# Shaping a nanobody against a tRNA_anti-like protein

The nanobody covered a patch of strands and loops on tRNA_anti-like, a Flavobacterium protein, where acidic side chains lay among hydrophobic ones. All structures and binding outcomes here came from prediction, and none was measured.

Target sequence: MKKSFKIGLIGLLLVAVAGYFGYRYVYHSERRDVQKEAAAFTLKALDLHQAFVANTEKANATYLEKATEVSGTVTATEGNQLILDEKVVCISQTPLTTKVGAKVTVKGRVIGYDDFLDEIKMDQCTLIP

Starting nanobody: EVQLVESGGGVVQPGGSLRLSCAASGFDISKYYMYWYRQAAGIERELIAAILLDGRTLYVDSVKGRFTISRDNSENTMYLQMNSLRAEDTGLYYCAREDGDSVVPGGRTADIWGQGTLVTVSS

Predicted structure:
Amino acid sequence: MKKSFKIGLIGLLLVAVAGYFGYRYVYHSERRDVQKEAAAFTLKALDLHQAFVANTEKANATYLEKATEVSGTVTATEGNQLILDEKVVCISQTPLTTKVGAKVTVKGRVIGYDDFLDEIKMDQCTLIP
Amino acid sequence: EVQLVESGGGVVQPGGSLRLSCAASGFDISKYYMYWYRQAAGIERELIAAILLDGRTLYVDSVKGRFTISRDNSENTMYLQMNSLRAEDTGLYYCAREDGDSVVPGGRTADIWGQGTLVTVSS
């Protein structure tokens, strides 16, 4: 009786602990702040593009969901978006202040490559000084 | 309120031309990637042309050299000039707007579609 009760309490505690850490993991994942993360990669927009063109599956495994600093020349800008070297679409949560022709570095999360548009999409982007 | 309305479809002979219009309301087409899709009977919609934020245009191989996408920002209208039409171009033609808020890895997502305009190429 006492031994079975203690085993039941330990089992319940382990479930509660697992549930708490599962909740914390999901909650923290939803509140990821890419700007506070150290960049996993720093490279030129055209080099990132070449990595995806050369082997998309490998580039997905390397870069997808990673905080990445990408440098290049702004080739288009509109509101919350800018495009580097016609190849990297950088989507921001706030308006990006820059102009076409500017050489900039953008930090954001790589979210994918579109083979028809031939573009890499990044979100949560900010301009790096 | 946000709406796309296609027009300009009809019946045309092989080798003929049509110009499709896509009138937008409730948003500024110059601020979005815009697409043309077509759908033949029994087949899923296929992307055929895009116009990007910087004005670059892209086409699938089957229409390249024959179709021209363009836009007139003052009229908030996109166009598809279709020349040298073939029987295989028969179908419903839709315009679509890129979903600017989509976070889909590696994918295009359109959030606004027109009703479609029918193009029939036949003798």

Numbering runs sequentially along each chain, without an antibody scheme. Every mutation was in the binder, and each mutant was built on the current lead, initially the starting nanobody.

## CDR2 and CDR3 around the target's F116–L117 loop

L52Y+E98D changed CDR2's L52, which grazed target L117 and E119, and CDR3's E98, which formed a salt bridge with target K121. The pair was predicted to destabilize the complex severely. The mutant could not be placed reliably, leaving the cause unresolved.

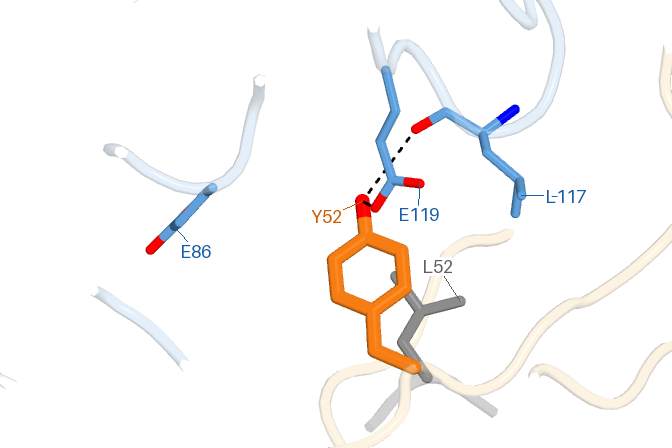
L52Y beside target E86, L117 and E119, with the old side chain gray, the new one orange and target residues blue. Each close-up shows one of several predicted models, with close polar atoms joined by dashes; a bond that most other predictions lack is treated as absent in the text.

G100P+P105I altered CDR3, where G100 had no steady partner and P105 brushed target L64, I111 and G112. The modelled complex bound less tightly than the current lead's. No dependable pose emerged to explain why.

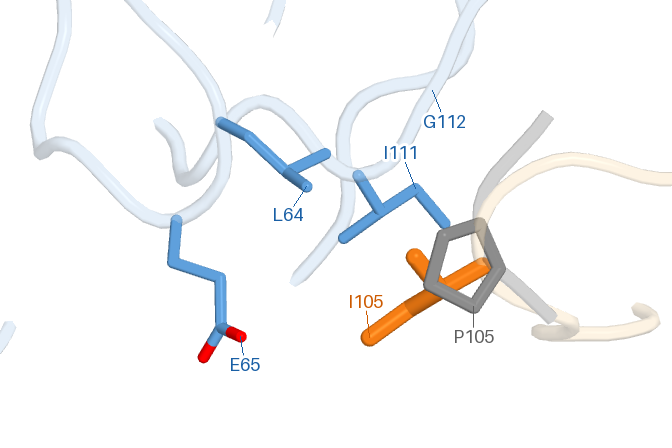
P105I near target L64, E65, I111 and G112.

L52H+L58M replaced the lightly engaged L52 and CDR2's L58, which rested against target F116 and L117. Basically, predicted binding went nowhere. H52 hydrogen-bonded to target E119, M58 kept leucine's partners, and binder A50 met target F116, all without evident net benefit.

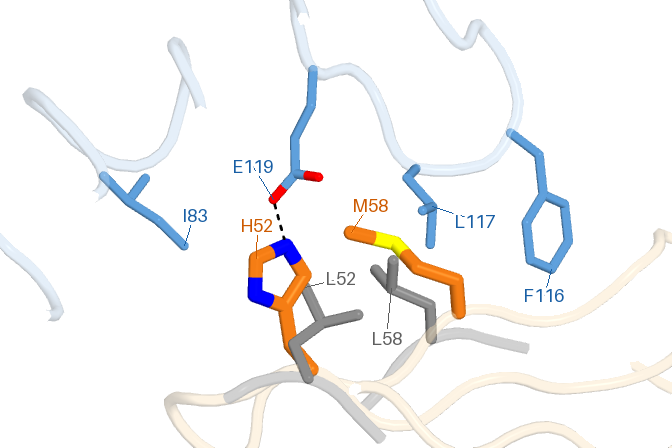
L58M and L52H with target I83, F116, L117 and E119.

L58A+G106D shortened that same L58 and replaced CDR3's G106, which skimmed target I111 through D114. The target was predicted to be bound better, and this mutant became the current lead. A58 retained target F116, binder L52 settled against target L117, and D106 grazed target Y113, while binder E98 lost its salt bridge. A smaller residue 58 may have let CDR2 reseat, though neither mutation was tested alone.

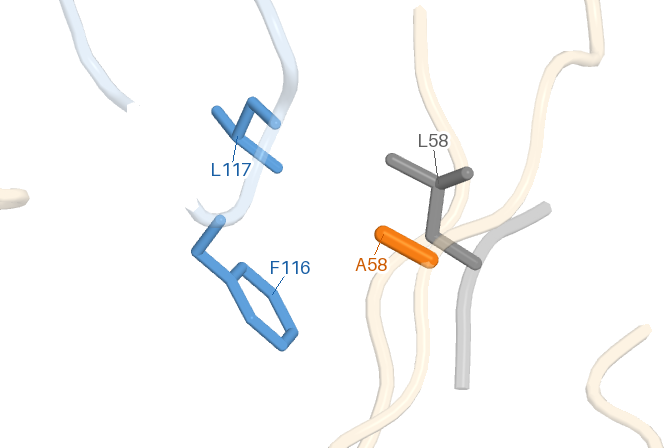
L58A beside target F116 and L117.

L52Y+V103I enlarged L52, now against target L117, and CDR3's V103, which lay on target I91 and I111. In the prediction, this mutant performed far worse than the current lead. Yet Y52 hydrogen-bonded to the target's L117 backbone, I103 added target D123, and two salt bridges formed elsewhere. The contacts did not explain the loss, although both mutants carrying Y52 fared badly.

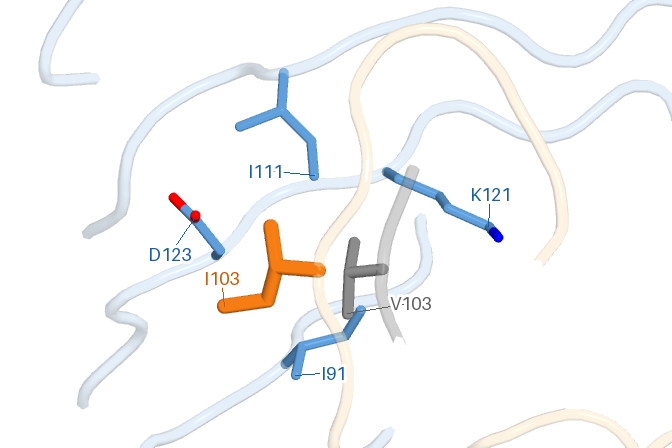
V103I among target I91, I111, K121 and D123.

## CDR1 and CDR2 over the target's strands

Y33M replaced a CDR1 tyrosine that leaned on target L117 and E119 and hydrogen-bonded to the latter. It strongly destabilized the computed complex. No trustworthy pose remained, plausibly because methionine could not donate a hydrogen bond to that carboxylate.

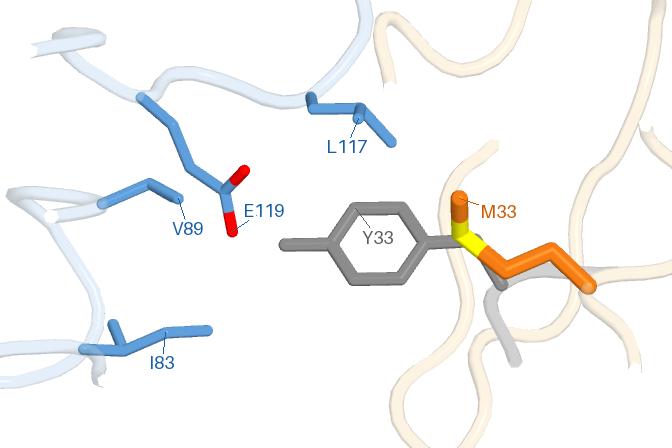
Y33M near target I83, V89, L117 and E119.

L53F changed a CDR2 leucine that only just reached target A76, E78 and Q81. The complex was predicted to bind more tightly, and the mutation was carried forward. F53 lay against target E78 and I83, suggesting that the broad ring covered surface that leucine had missed. Binder E98 also regained its salt bridge, and binder D54 no longer sat near the like-charged target E86.

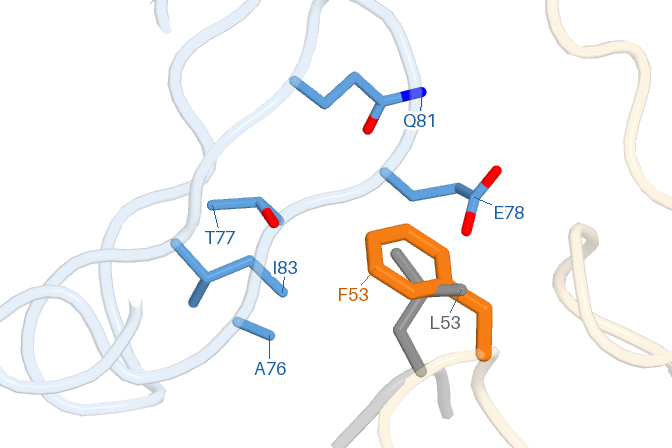
L53F with target A76, E78, Q81 and I83.

Y33K+R108L replaced the tyrosine bonded to target E119 and CDR3's R108, which formed a salt bridge with target D114. Together they pushed predicted binding sharply downward. K33 paired with target E119 but approached the positive target K121, L108 made only faint contact, and binder G107 lost its backbone hydrogen bond to target K121. Repulsion and the lost bonds could both have contributed.

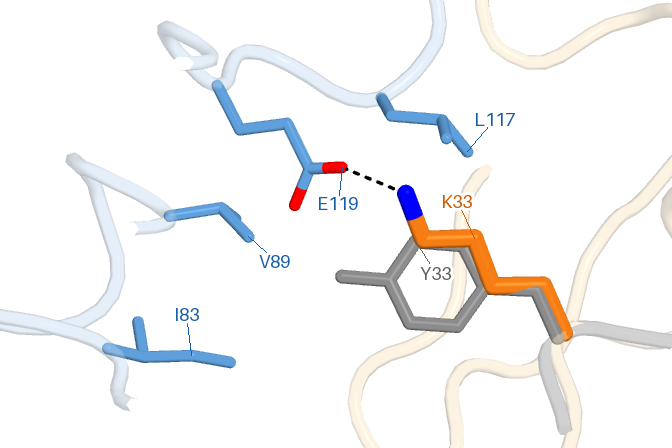
Y33K near target I83, V89, L117 and E119.

## CDR3 along target I111–D114

P105L+D106G changed P105, which brushed target I111 and G112, and D106, which brushed target Y113 and D114. The target was expected to be bound about as well as by the current lead. L105 rested on target G112, G106 had no lasting contact, and binder G107 lost its hydrogen bond. Tolerance of glycine's return hinted that L58A had mattered more than G106D.

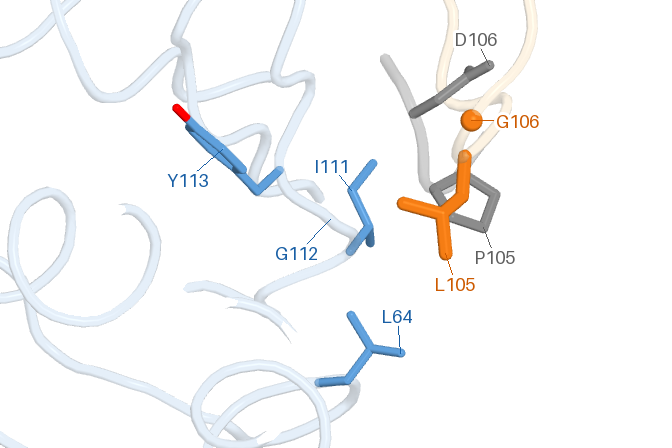
P105L and D106G beside target L64, I111, G112 and Y113.

P105G+D106G removed both of those lightly touching side chains. In the model, this mutant performed on par with the current lead. Both glycines grazed the target, and binder G107 again lost its bond, so this stretch probably contributed little.

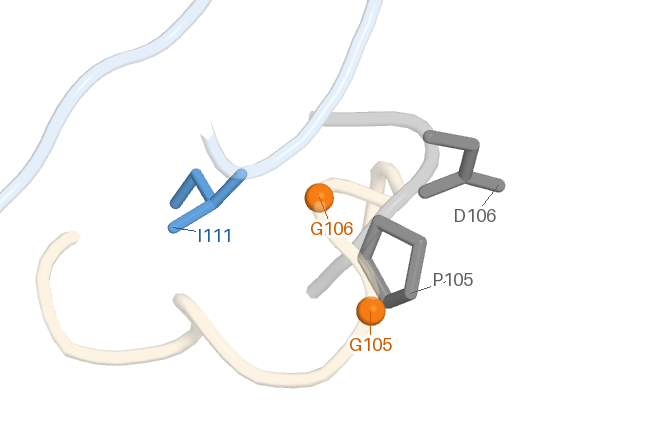
D106G and P105G near target I111, with the old binder laid onto the new pose.

G100P+A110I changed two CDR3 residues that lacked steady target contacts. The pair stabilized the predicted complex and joined the current lead. The P100 backbone hydrogen-bonded to target Q81, binder R56 pressed against target E119, and I110 found no steady partner. Proline may have stiffened the loop usefully, but it had also appeared in the unfavorable G100P+P105I, so the credit could not be assigned.

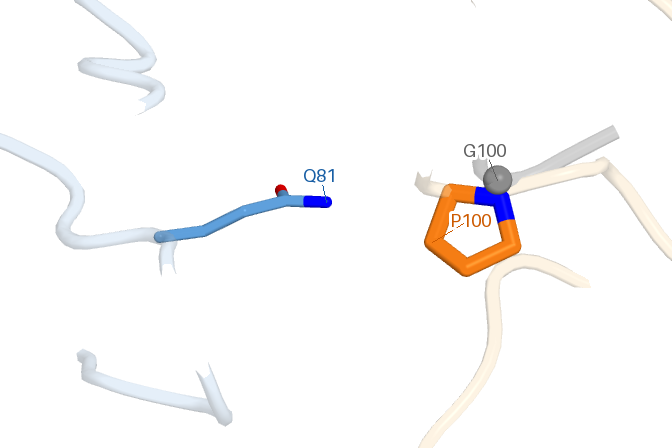
G100P beside target Q81.

P105G+R108S replaced P105, which skimmed target I111 through Y113, and the arginine paired with target D114. Predicted binding basically did not move. G105 made a backbone-to-backbone hydrogen bond with target Y113, perhaps offsetting the loss of both the salt bridge and binder P100's hydrogen bond.

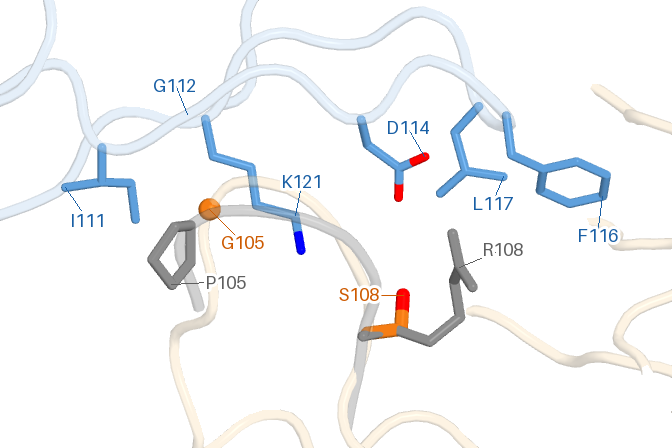
P105G and R108S with target I111, G112, D114, F116, L117 and K121.

## The target's acidic residues and their hydrophobic neighbors

R56L+V103A removed CDR2's R56, which formed a salt bridge with target E119 and a hydrogen bond with the target's E86 backbone, and trimmed V103, seated on target I91, I111 and D123. The mutant was predicted to perform far worse than the current lead. L56 still touched target E86 but made neither polar bond, and A103 scarcely reached its neighbors. Either loss could have mattered.

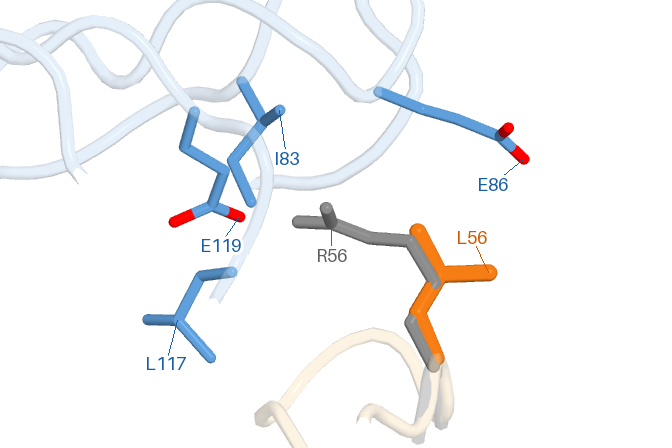
R56L among target I83, E86, L117 and E119.

Y33R exchanged the tyrosine lying against target L117 and E119. Afterward, the target was bound in the model about as well as by the current lead. R33 formed a salt bridge with target E119, which apparently substituted for tyrosine's hydrogen bond as methionine could not.

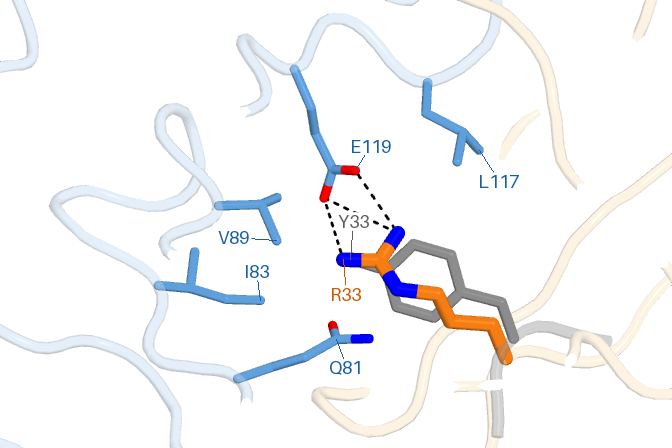
Y33R with target Q81, I83, V89, L117 and E119.

V103A alone shortened the valine on target I91, I111 and D123. Its computed performance was on par with the current lead's. A103 kept target I111, and binder Y35 met target L117. This tolerance pointed to R56L as the main liability in R56L+V103A.

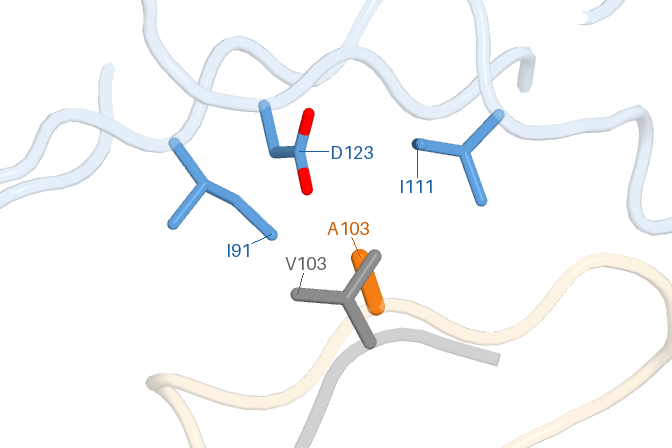
V103A beside target I91, I111 and D123.

R56D+P105Q reversed the charge of the arginine linking target E86 and E119 and replaced the loosely engaged P105. The predicted complex was greatly destabilized. D56 sat near the negative target E86, while Q105 reached target L64. Since position 105 had accepted other residues, repulsion and arginine's lost bonds were the likelier causes.

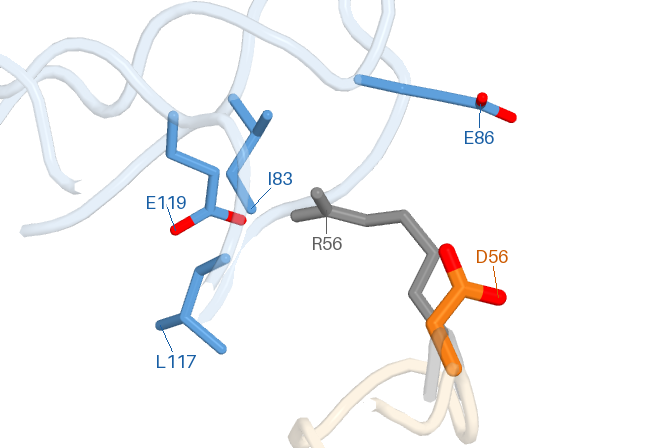
R56D among target I83, E86, L117 and E119.

E98D+P100L changed E98, by now only grazing target K121, and P100, whose backbone bonded to target Q81. Overall, this pushed predicted binding neither up nor down. D98 had no steady contact, and L100 lay against target Q81, as did binder F53. The new packing may have compensated for the lost hydrogen bond.

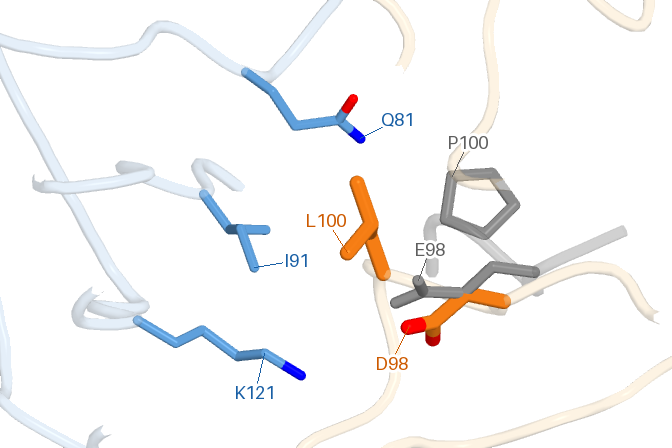
P100L and E98D near target Q81, I91 and K121.

D54N+R108L neutralized CDR2's D54, which rested on target A76, and R108, the partner of target D114. The target was predicted to be bound far worse than by the current lead. N54 only brushed target A76 and I83, L108 disengaged, and binder R56 shifted its hydrogen bond from the target's E86 backbone to that of L117. The lost salt bridge and this rearrangement may both have hurt.

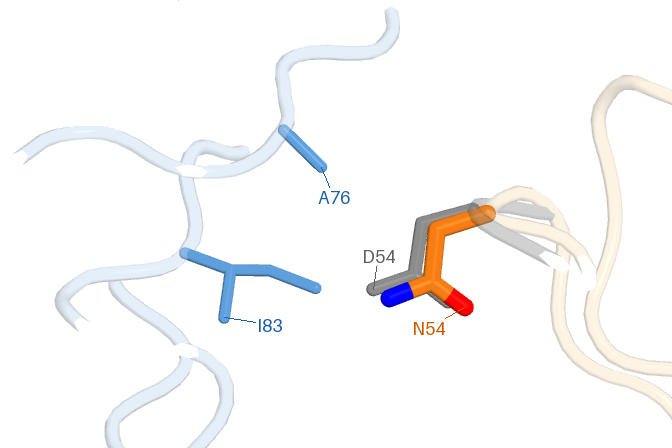
D54N beside target A76 and I83.

## The whole interface

The best design carried L53F+L58A+G100P+G106D+A110I. Its interface was modelled with confidence, and it was predicted to bind far better than the start.

Final nanobody: EVQLVESGGGVVQPGGSLRLSCAASGFDISKYYMYWYRQAAGIERELIAAILFDGRTAYVDSVKGRFTISRDNSENTMYLQMNSLRAEDTGLYYCAREDPDSVVPDGRTIDIWGQGTLVTVSS

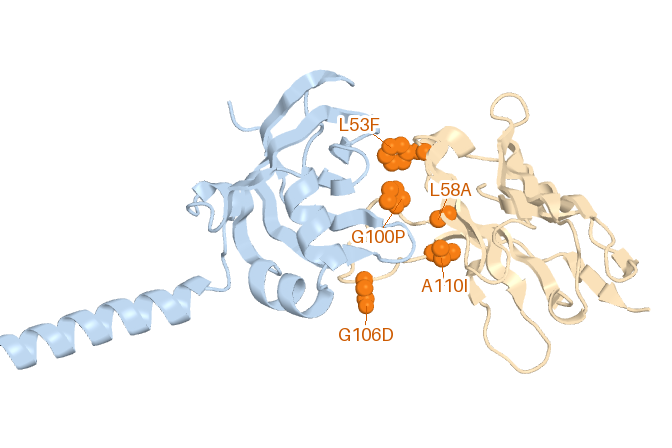
The final complex, with the target pale blue, the binder pale orange and side chains that differ from the start as orange spheres.

The predictions favored a binder that offered hydrogen-bond donors and positive charge to the target's acidic residues: arginine at 56 for target E86 and E119, and tyrosine or arginine at 33 for target E119. Arginine at 108 suited target D114, although serine was tolerated alongside P105G.

They also favored hydrophobic side chains sized to their sites. These were phenylalanine at 53 over target E78 and I83, leucine at 52 against target L117, and probably alanine at 58, which joined binder L47, A50 and V60 around target F116. CDR3 positions 98, 100, 103, 105 and 106 were more forgiving.

The predictions argued against methionine at 33 and leucine or aspartate at 56. Tyrosine at 52, lysine at 33 and leucine at 108 were also suspect, though seen only in paired mutations. Extra contacts alone did not ensure better predicted binding, and the favored designs kept polar partners for target E119 at both 33 and 56.